# Editing a nanobody against HycH

The starting design was a nanobody of 118 residues, modelled with all three binding loops (CDRs) against a helical surface of the formate hydrogenlyase maturation protein HycH. Every structure and binding outcome here was computed, not measured.

Target sequence: MSEKVVFSQLSRKFIDENDATPAEAQQVVYYSLAIGHHLGVIDCLEAALTCPWDEYLAWIATLEAGSEARRKMEGVPKYGEIVIDINHVPMLANAFDKARAAQTSQQQEWSTMLLSMLHDIHQENAIYLMVRRLRD

Starting nanobody: QVQLVETGGGLVQAGGSLRLSCATSGFISLLDAVGWYRQAPGKERELVASIINDGRTKYADSVKGRFTISRDNAKNTISLEMNSLKPDDTAVYYCNIINIFDPSIQNWGQGTQVTVSS

Computed backbone of the complex, before any changes:
Amino acid sequence: MSEKVVFSQLSRKFIDENDATPAEAQQVVYYSLAIGHHLGVIDCLEAALTCPWDEYLAWIATLEAGSEARRKMEGVPKYGEIVIDINHVPMLANAFDKARAAQTSQQQEWSTMLLSMLHDIHQENAIYLMVRRLRD
Amino acid sequence: QVQLVETGGGLVQAGGSLRLSCATSGFISLLDAVGWYRQAPGKERELVASIINDGRTKYADSVKGRFTISRDNAKNTISLEMNSLKPDDTAVYYCNIINIFDPSIQNWGQGTQVTVSS
């Protein structure tokens, strides 16, 4: 009933400072930190944006149908979670800026919050977002 | 394509204050950083202050604590409050808009002279 989408900001810089970890194992560390936050064991994730589930769906539906940005954000309903990193920043930033004119005030606020998080990634490429569907 | 017009420059005594304004002819994108640069004779143009759409600012070290940038989206204006002015602040001040993600996309104003007498 209280399903939501949560945007959490992480930094690979935290992982890189523990540099004994091979690159292929870094994904395991990544998921362990995210799981720890979900279970409250390791509190290294801060929720930057939380959207009710149905409102998330309506928000991403304002993106151009068939676009790369819309397919990326539809990964949350499809897979339960996505990662947003530096490789996605220009594509997502342009798509949400373009969609703003067709958005409600709430959707515009969320798009502005997302653009702020994309700017953080642009400034510090080790930063990334985990975007997850969660049930209360 | 976006036109920028600076106002508020002039002559002021050291220790004085000025407020620069920049009016824009069009909509400022969420992707843009807006800001002020200055150029003194014989020197390169340098960043003074910038602001992005979420309110984050950046200032040159030489102006921190003395200058404040602000943005009024309803009026399509960018302002620079300049306090405790020094002769070294004498320059032509330019307003600009630059795309954060593609800095080759940028627009500049014509500039306004600020002169600080000792």

Residues are numbered sequentially along each chain, without an antibody numbering scheme. CDR1 lay against the target's Ala93, Asn94, Asp97, Arg100 and Leu115. CDR2 met its Ser116, His119 and Asp120, and CDR3 covered its Val89, Ala93, His119 and His122. Each variant was made from, and compared with, the parent sequence, meaning the best design up to that point.

## Contacts around the target's His119

The first variant changed the binder's arginine 56 to valine. In CDR2, Arg56 had hydrogen-bonded to the target's Ser116, rested on His119 and formed a salt bridge with Asp120. For this variant, predicted binding deteriorated. No reliable pose emerged, but valine is short and uncharged, so losing those polar links was a plausible cause.

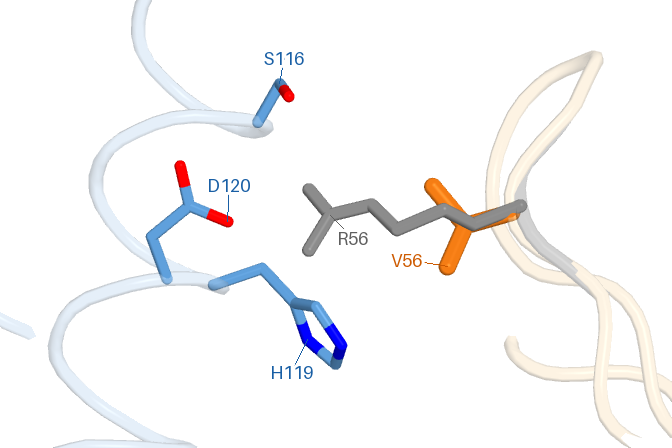
Arginine 56 to valine near Ser116, His119 and Asp120, with the old side chain gray, the new one orange and target residues blue. Here and below, any dashes link polar atoms that lie close in one sampled model; the description keeps to bonds found in a majority of the models.

Another variant combined phenylalanine 27 to valine, aspartate 54 to asparagine, isoleucine 100 to valine and phenylalanine 101 to tryptophan. On the target, Phe27 had touched Arg100, Asp54 had hydrogen-bonded to Ser116, Ile100 had met His119 and His122, and Phe101 had covered Val89, Ala93 and both histidines. Modelled in complex, this variant was seemingly a weaker binder. Its placement was uncertain, and no single edit could be blamed.

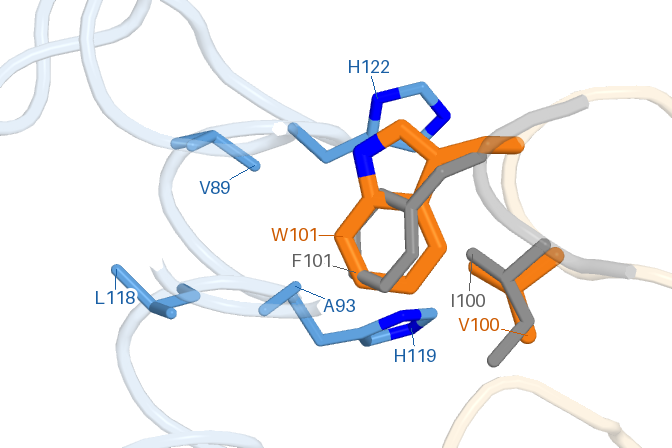
Phenylalanine 101 to tryptophan and isoleucine 100 to valine, with the target's Val89, Ala93, Leu118, His119 and His122.

## The CDR3 tip and neighbouring loops

Changing phenylalanine 101 to alanine removed the CDR3 ring that lay across the target's Val89, Ala93, His119 and His122. The edit was predicted to leave the nanobody far better able to bind, and this variant became the parent sequence.

The pose shifted. Ala101 touched the target's Asn94, while Ile100 now filled the patch formed by Val89, Ala93, Leu118, His119 and His122. The binder's Leu30 moved its backbone hydrogen bond from Asp97 to His119. Its Asn53 gained a hydrogen bond to Ser116, while Arg56 lost one. The ring had probably obstructed a better seating of the whole nanobody, despite making good-looking contacts itself.

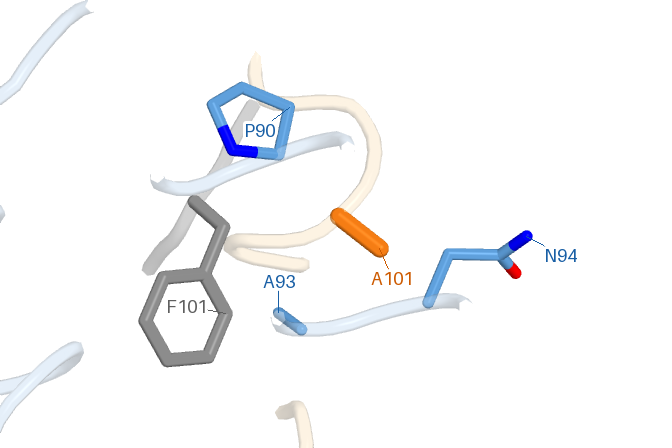
Phenylalanine 101 to alanine, with the old binder laid onto the new pose beside the target's Pro90, Ala93 and Asn94.

Next, aspartate 32 to serine was paired with isoleucine 100 to asparagine. The binder's Asp32 had only grazed the target's His119, whereas Ile100 occupied the patch just described. The variant was expected to bind much less strongly. It had no dependable pose. A polar amide on a largely nonpolar patch was the likelier culprit, although the edits were not separated.

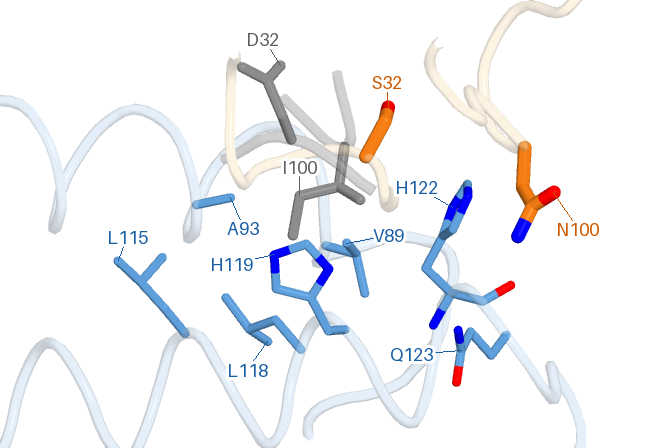
Isoleucine 100 to asparagine and aspartate 32 to serine, near the target's Val89, Leu118, His119 and His122.

In CDR1, an edit took leucine 30 to histidine. Leu30 had leaned on the target's Arg100 and Leu115, with its backbone bonded to His119. Computed binding deteriorated sharply. His30 kept the backbone bond and the Leu115 contact and added a hydrogen bond to Asp97, but it left Arg100, and the binder's Asn53 lost its hold on Ser116 and His119. The new bond apparently did not repay the disturbed packing.

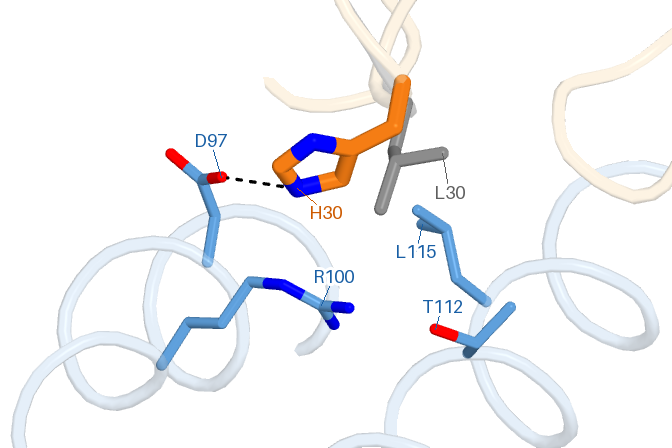
Leucine 30 to histidine, with the target's Asp97, Arg100, Thr112 and Leu115.

A single edit, isoleucine 100 to threonine, returned to the CDR3 residue nestled among the target's Val89, Ala93, Leu118, His119 and His122. In the model, this variant appeared to be a far weaker binder. No convincing pose was found. Threonine is branched like isoleucine but smaller and more polar, which suggested that the patch needed nonpolar bulk.

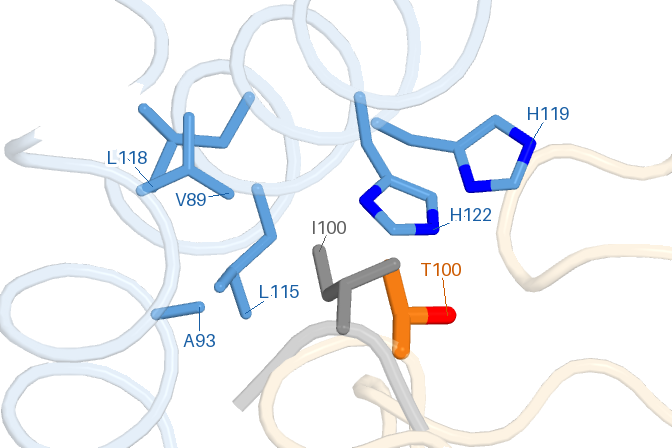
Isoleucine 100 to threonine, among the target's Val89, Ala93, Leu118, His119 and His122.

The neighbouring edit, alanine 101 to isoleucine, replaced the methyl group touching the target's Asn94. It was predicted to leave the nanobody much less able to bind. The complex could not be modelled with confidence. As with phenylalanine, a larger side chain here probably did not fit the shifted pose.

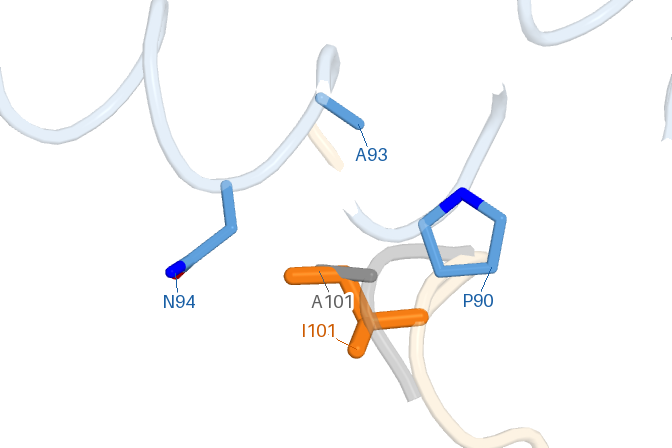
Alanine 101 to isoleucine, beside the target's Pro90, Ala93 and Asn94.

The following variant joined aspartate 32 to serine, asparagine 53 to leucine, arginine 56 to lysine and alanine 101 to phenylalanine. On the target, Asp32 had brushed His119, Asn53 had engaged Ser116 and His119, Arg56 had paired with Asp120, and Ala101 had touched Asn94. The variant was expected to bind far less strongly.

The pose moved again. Phe101 reclaimed its patch, Ile100 lost the target's Val89, and Leu30's backbone bond returned to Asp97. Leu53 lay on Leu115, Ser116 and His119, but Ser32 and Lys56 made no lasting contact. The restored ring probably undid the earlier reseating, and the lost salt bridge may have added to the cost.

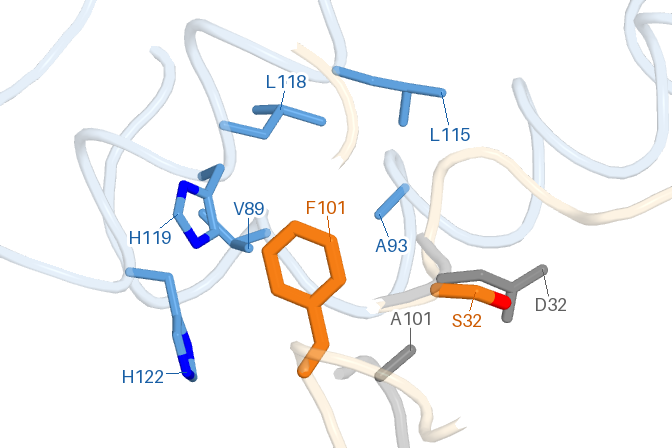
Alanine 101 to phenylalanine and aspartate 32 to serine, with the old binder laid onto the new pose near the target's Val89, Ala93, His119 and His122.

## CDR2 and CDR1 along the helices

In CDR2, isoleucine 52 to arginine came with asparagine 53 to phenylalanine. Ile52 had rested on the target's His119 and Gln123, and Asn53 had hydrogen-bonded to Ser116 and touched His119. Predicted binding improved, and both edits entered the parent sequence.

Arg52 stayed on the target's His119, formed a salt bridge with Asp120, and hydrogen-bonded to Gln123 and the Ser116 backbone. Phe53 spread over Thr112, Leu115, Ser116 and His119. A long cation beside an acid and a ring on a partly nonpolar surface both seemed well suited, though their separate shares were unknown.

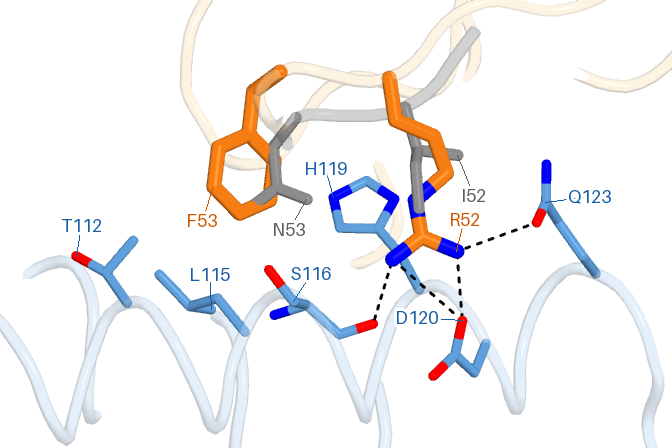
Asparagine 53 to phenylalanine and isoleucine 52 to arginine, with the target's Thr112, Leu115, Ser116, His119, Asp120 and Gln123.

One variant then combined leucine 30 to proline, leucine 31 to glutamine, aspartate 54 to histidine and isoleucine 100 to glutamate. On the target, Leu30 had met Arg100, Leu115 and His119, Leu31 had touched Ala93 and Asp97, Asp54 had bonded to Ser116, and Ile100 had filled the patch beside Leu118. As modelled, it was seemingly a much weaker binder. No pose was trustworthy. Burying a charge at binder position 100 or constraining CDR1 with proline could each have been costly.

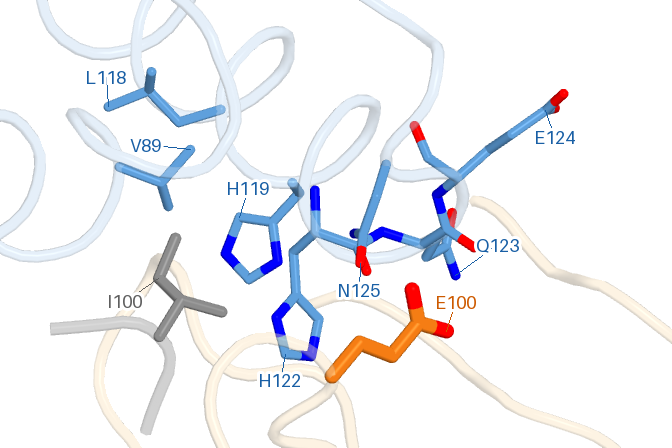
Isoleucine 100 to glutamate, near the target's Val89, Leu118, His119 and His122.

The next edits were leucine 30 to phenylalanine, leucine 31 to tyrosine, arginine 56 to asparagine and isoleucine 98 to alanine. The leucines had lined the surface from the target's Ala93 to Leu115, Arg56 had paired with Asp120, and Ile98 had skimmed His122. Together, the edits were predicted to leave the nanobody far less able to bind. Phe30 only grazed the target's Arg100, while Tyr31 took over the Leu115 contact and the backbone bond to His119. Asn56 and Ala98 held no stable contact. The rings may have pushed CDR1 out of register, and a salt bridge was also gone.

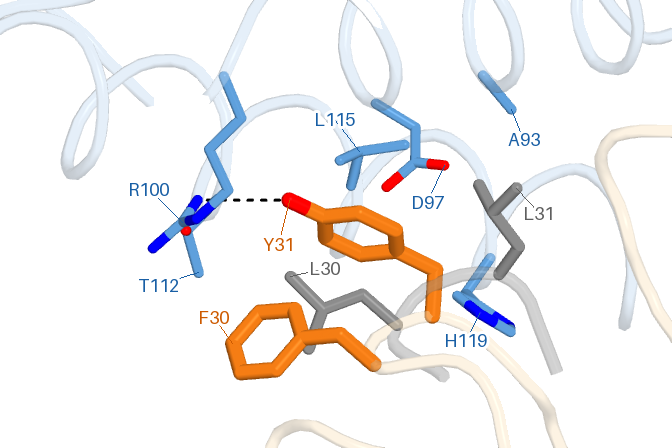
Leucine 31 to tyrosine and leucine 30 to phenylalanine, with the target's Ala93, Asp97, Arg100, Leu115 and His119.

Leucine 31 to phenylalanine was then tried with lysine 58 to isoleucine. Leu31 had sat on the target's Ala93 and Asp97, and Lys58 had scarcely reached Gln123. This variant was expected to bind much less strongly. Ile58 settled against Gln123, but Phe31 swung from Ala93 to Leu115, and the binder's Leu30 lost both Leu115 and its bond to His119. Again, a ring at position 31 seemed to displace its neighbour.

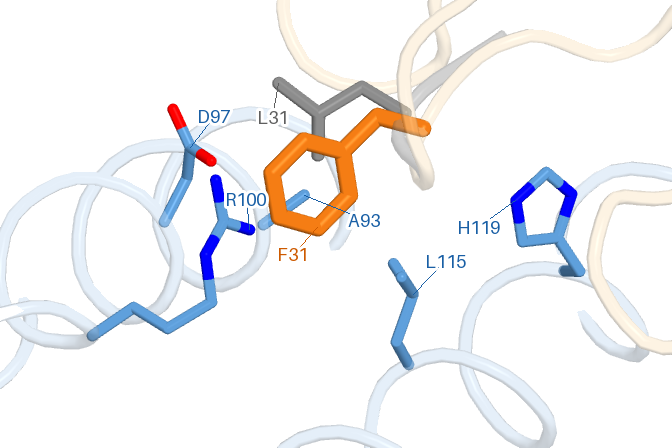
Leucine 31 to phenylalanine, near the target's Ala93, Asp97, Arg100, Leu115 and His119.

A further variant carried aspartate 32 to leucine, serine 50 to histidine, arginine 52 to tyrosine and phenylalanine 53 to histidine. On the target, Asp32 had grazed His119, Ser50 had bonded to Gln123, Arg52 had linked Ser116, Asp120 and Gln123, and Phe53 had covered Thr112 through His119. Computed binding deteriorated greatly. Leu32 and His50 behaved like their predecessors, and His53 bonded to Ser116 but left His119. Tyr52 retained only the His119 contact, making the loss of arginine's polar network a likely cause.

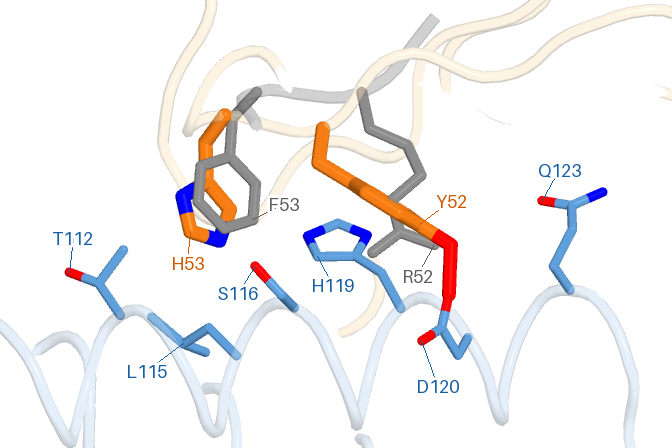
Phenylalanine 53 to histidine and arginine 52 to tyrosine, with the target's Thr112, Leu115, Ser116, His119, Asp120 and Gln123.

Another combination was leucine 31 to threonine, aspartate 32 to asparagine, serine 50 to threonine and isoleucine 98 to glycine. On the target, Leu31 had touched Ala93 and Asp97, Ser50 had bonded to Gln123, and Asp32 and Ile98 had brushed His119 and His122, respectively. The modelled variant appeared to be a stronger binder and became the parent sequence. Thr31, Asn32 and Thr50 preserved the old contacts, Gly98 made no persistent one, and Ala101 additionally reached the target's Ala93. That contact had also appeared in poorer variants, so the contacts did not explain the gain.

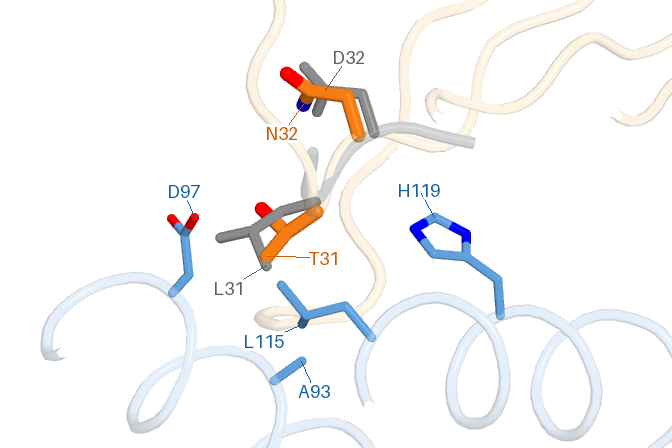
Leucine 31 to threonine and aspartate 32 to asparagine, beside the target's Ala93, Asp97, Leu115 and His119.

That sequence then received leucine 30 to tyrosine, threonine 50 to histidine, arginine 52 to alanine and phenylalanine 53 to tyrosine. On the target, Leu30 had met Arg100, Leu115 and His119, Thr50 had bonded to Gln123, Arg52 had anchored at Asp120, and Phe53 had covered Thr112 through His119. The edits were predicted to leave the nanobody far less able to bind. Tyr30 added hydrogen bonds to the target's backbone at Phe96 and Asp97, and His50 kept the Gln123 bond. However, Ala52 touched only His119, and Tyr53 hardly reached Thr112. The losses in CDR2 probably outweighed the additions.

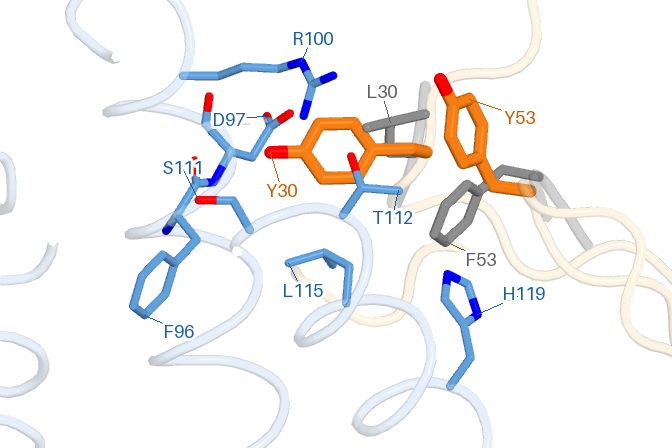
Leucine 30 to tyrosine and phenylalanine 53 to tyrosine, with the target's Phe96, Asp97, Arg100, Thr112, Leu115 and His119.

## The resulting interface

The best design carried Thr31, Asn32, Thr50, Arg52, Phe53, Gly98 and Ala101. It had a confidently modelled interface and was predicted to bind far better than the start.

Final nanobody: QVQLVETGGGLVQAGGSLRLSCATSGFISLTNAVGWYRQAPGKERELVATIRFDGRTKYADSVKGRFTISRDNAKNTISLEMNSLKPDDTAVYYCNIGNIADPSIQNWGQGTQVTVSS

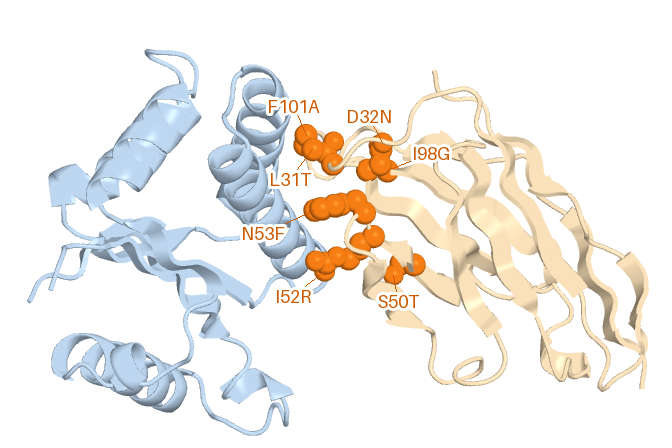
The whole final complex, with the target pale blue, the binder pale orange and side chains that differ from the start as orange spheres.

Against HycH, the predictions favored a binder wrapped around the target's His119. In CDR3, they favored nonpolar Ile100 in the patch between the target's Val89 and His122, with a small Ala101 leaving it room. In CDR2, they favored Arg52 and Arg56 facing Asp120, Phe53 over Thr112 and Leu115, and hydrogen bonds from Asp54 to Ser116 and Thr50 to Gln123. In CDR1, they favored Leu30 against Arg100 and Leu115, its backbone bonded to His119, beside a compact residue 31.

They disfavored polar residues at binder position 100, bulk at 101, histidine at 30 and valine at 56. On the less direct evidence of combined edits, they also disfavored rings at 31 and giving up Arg52.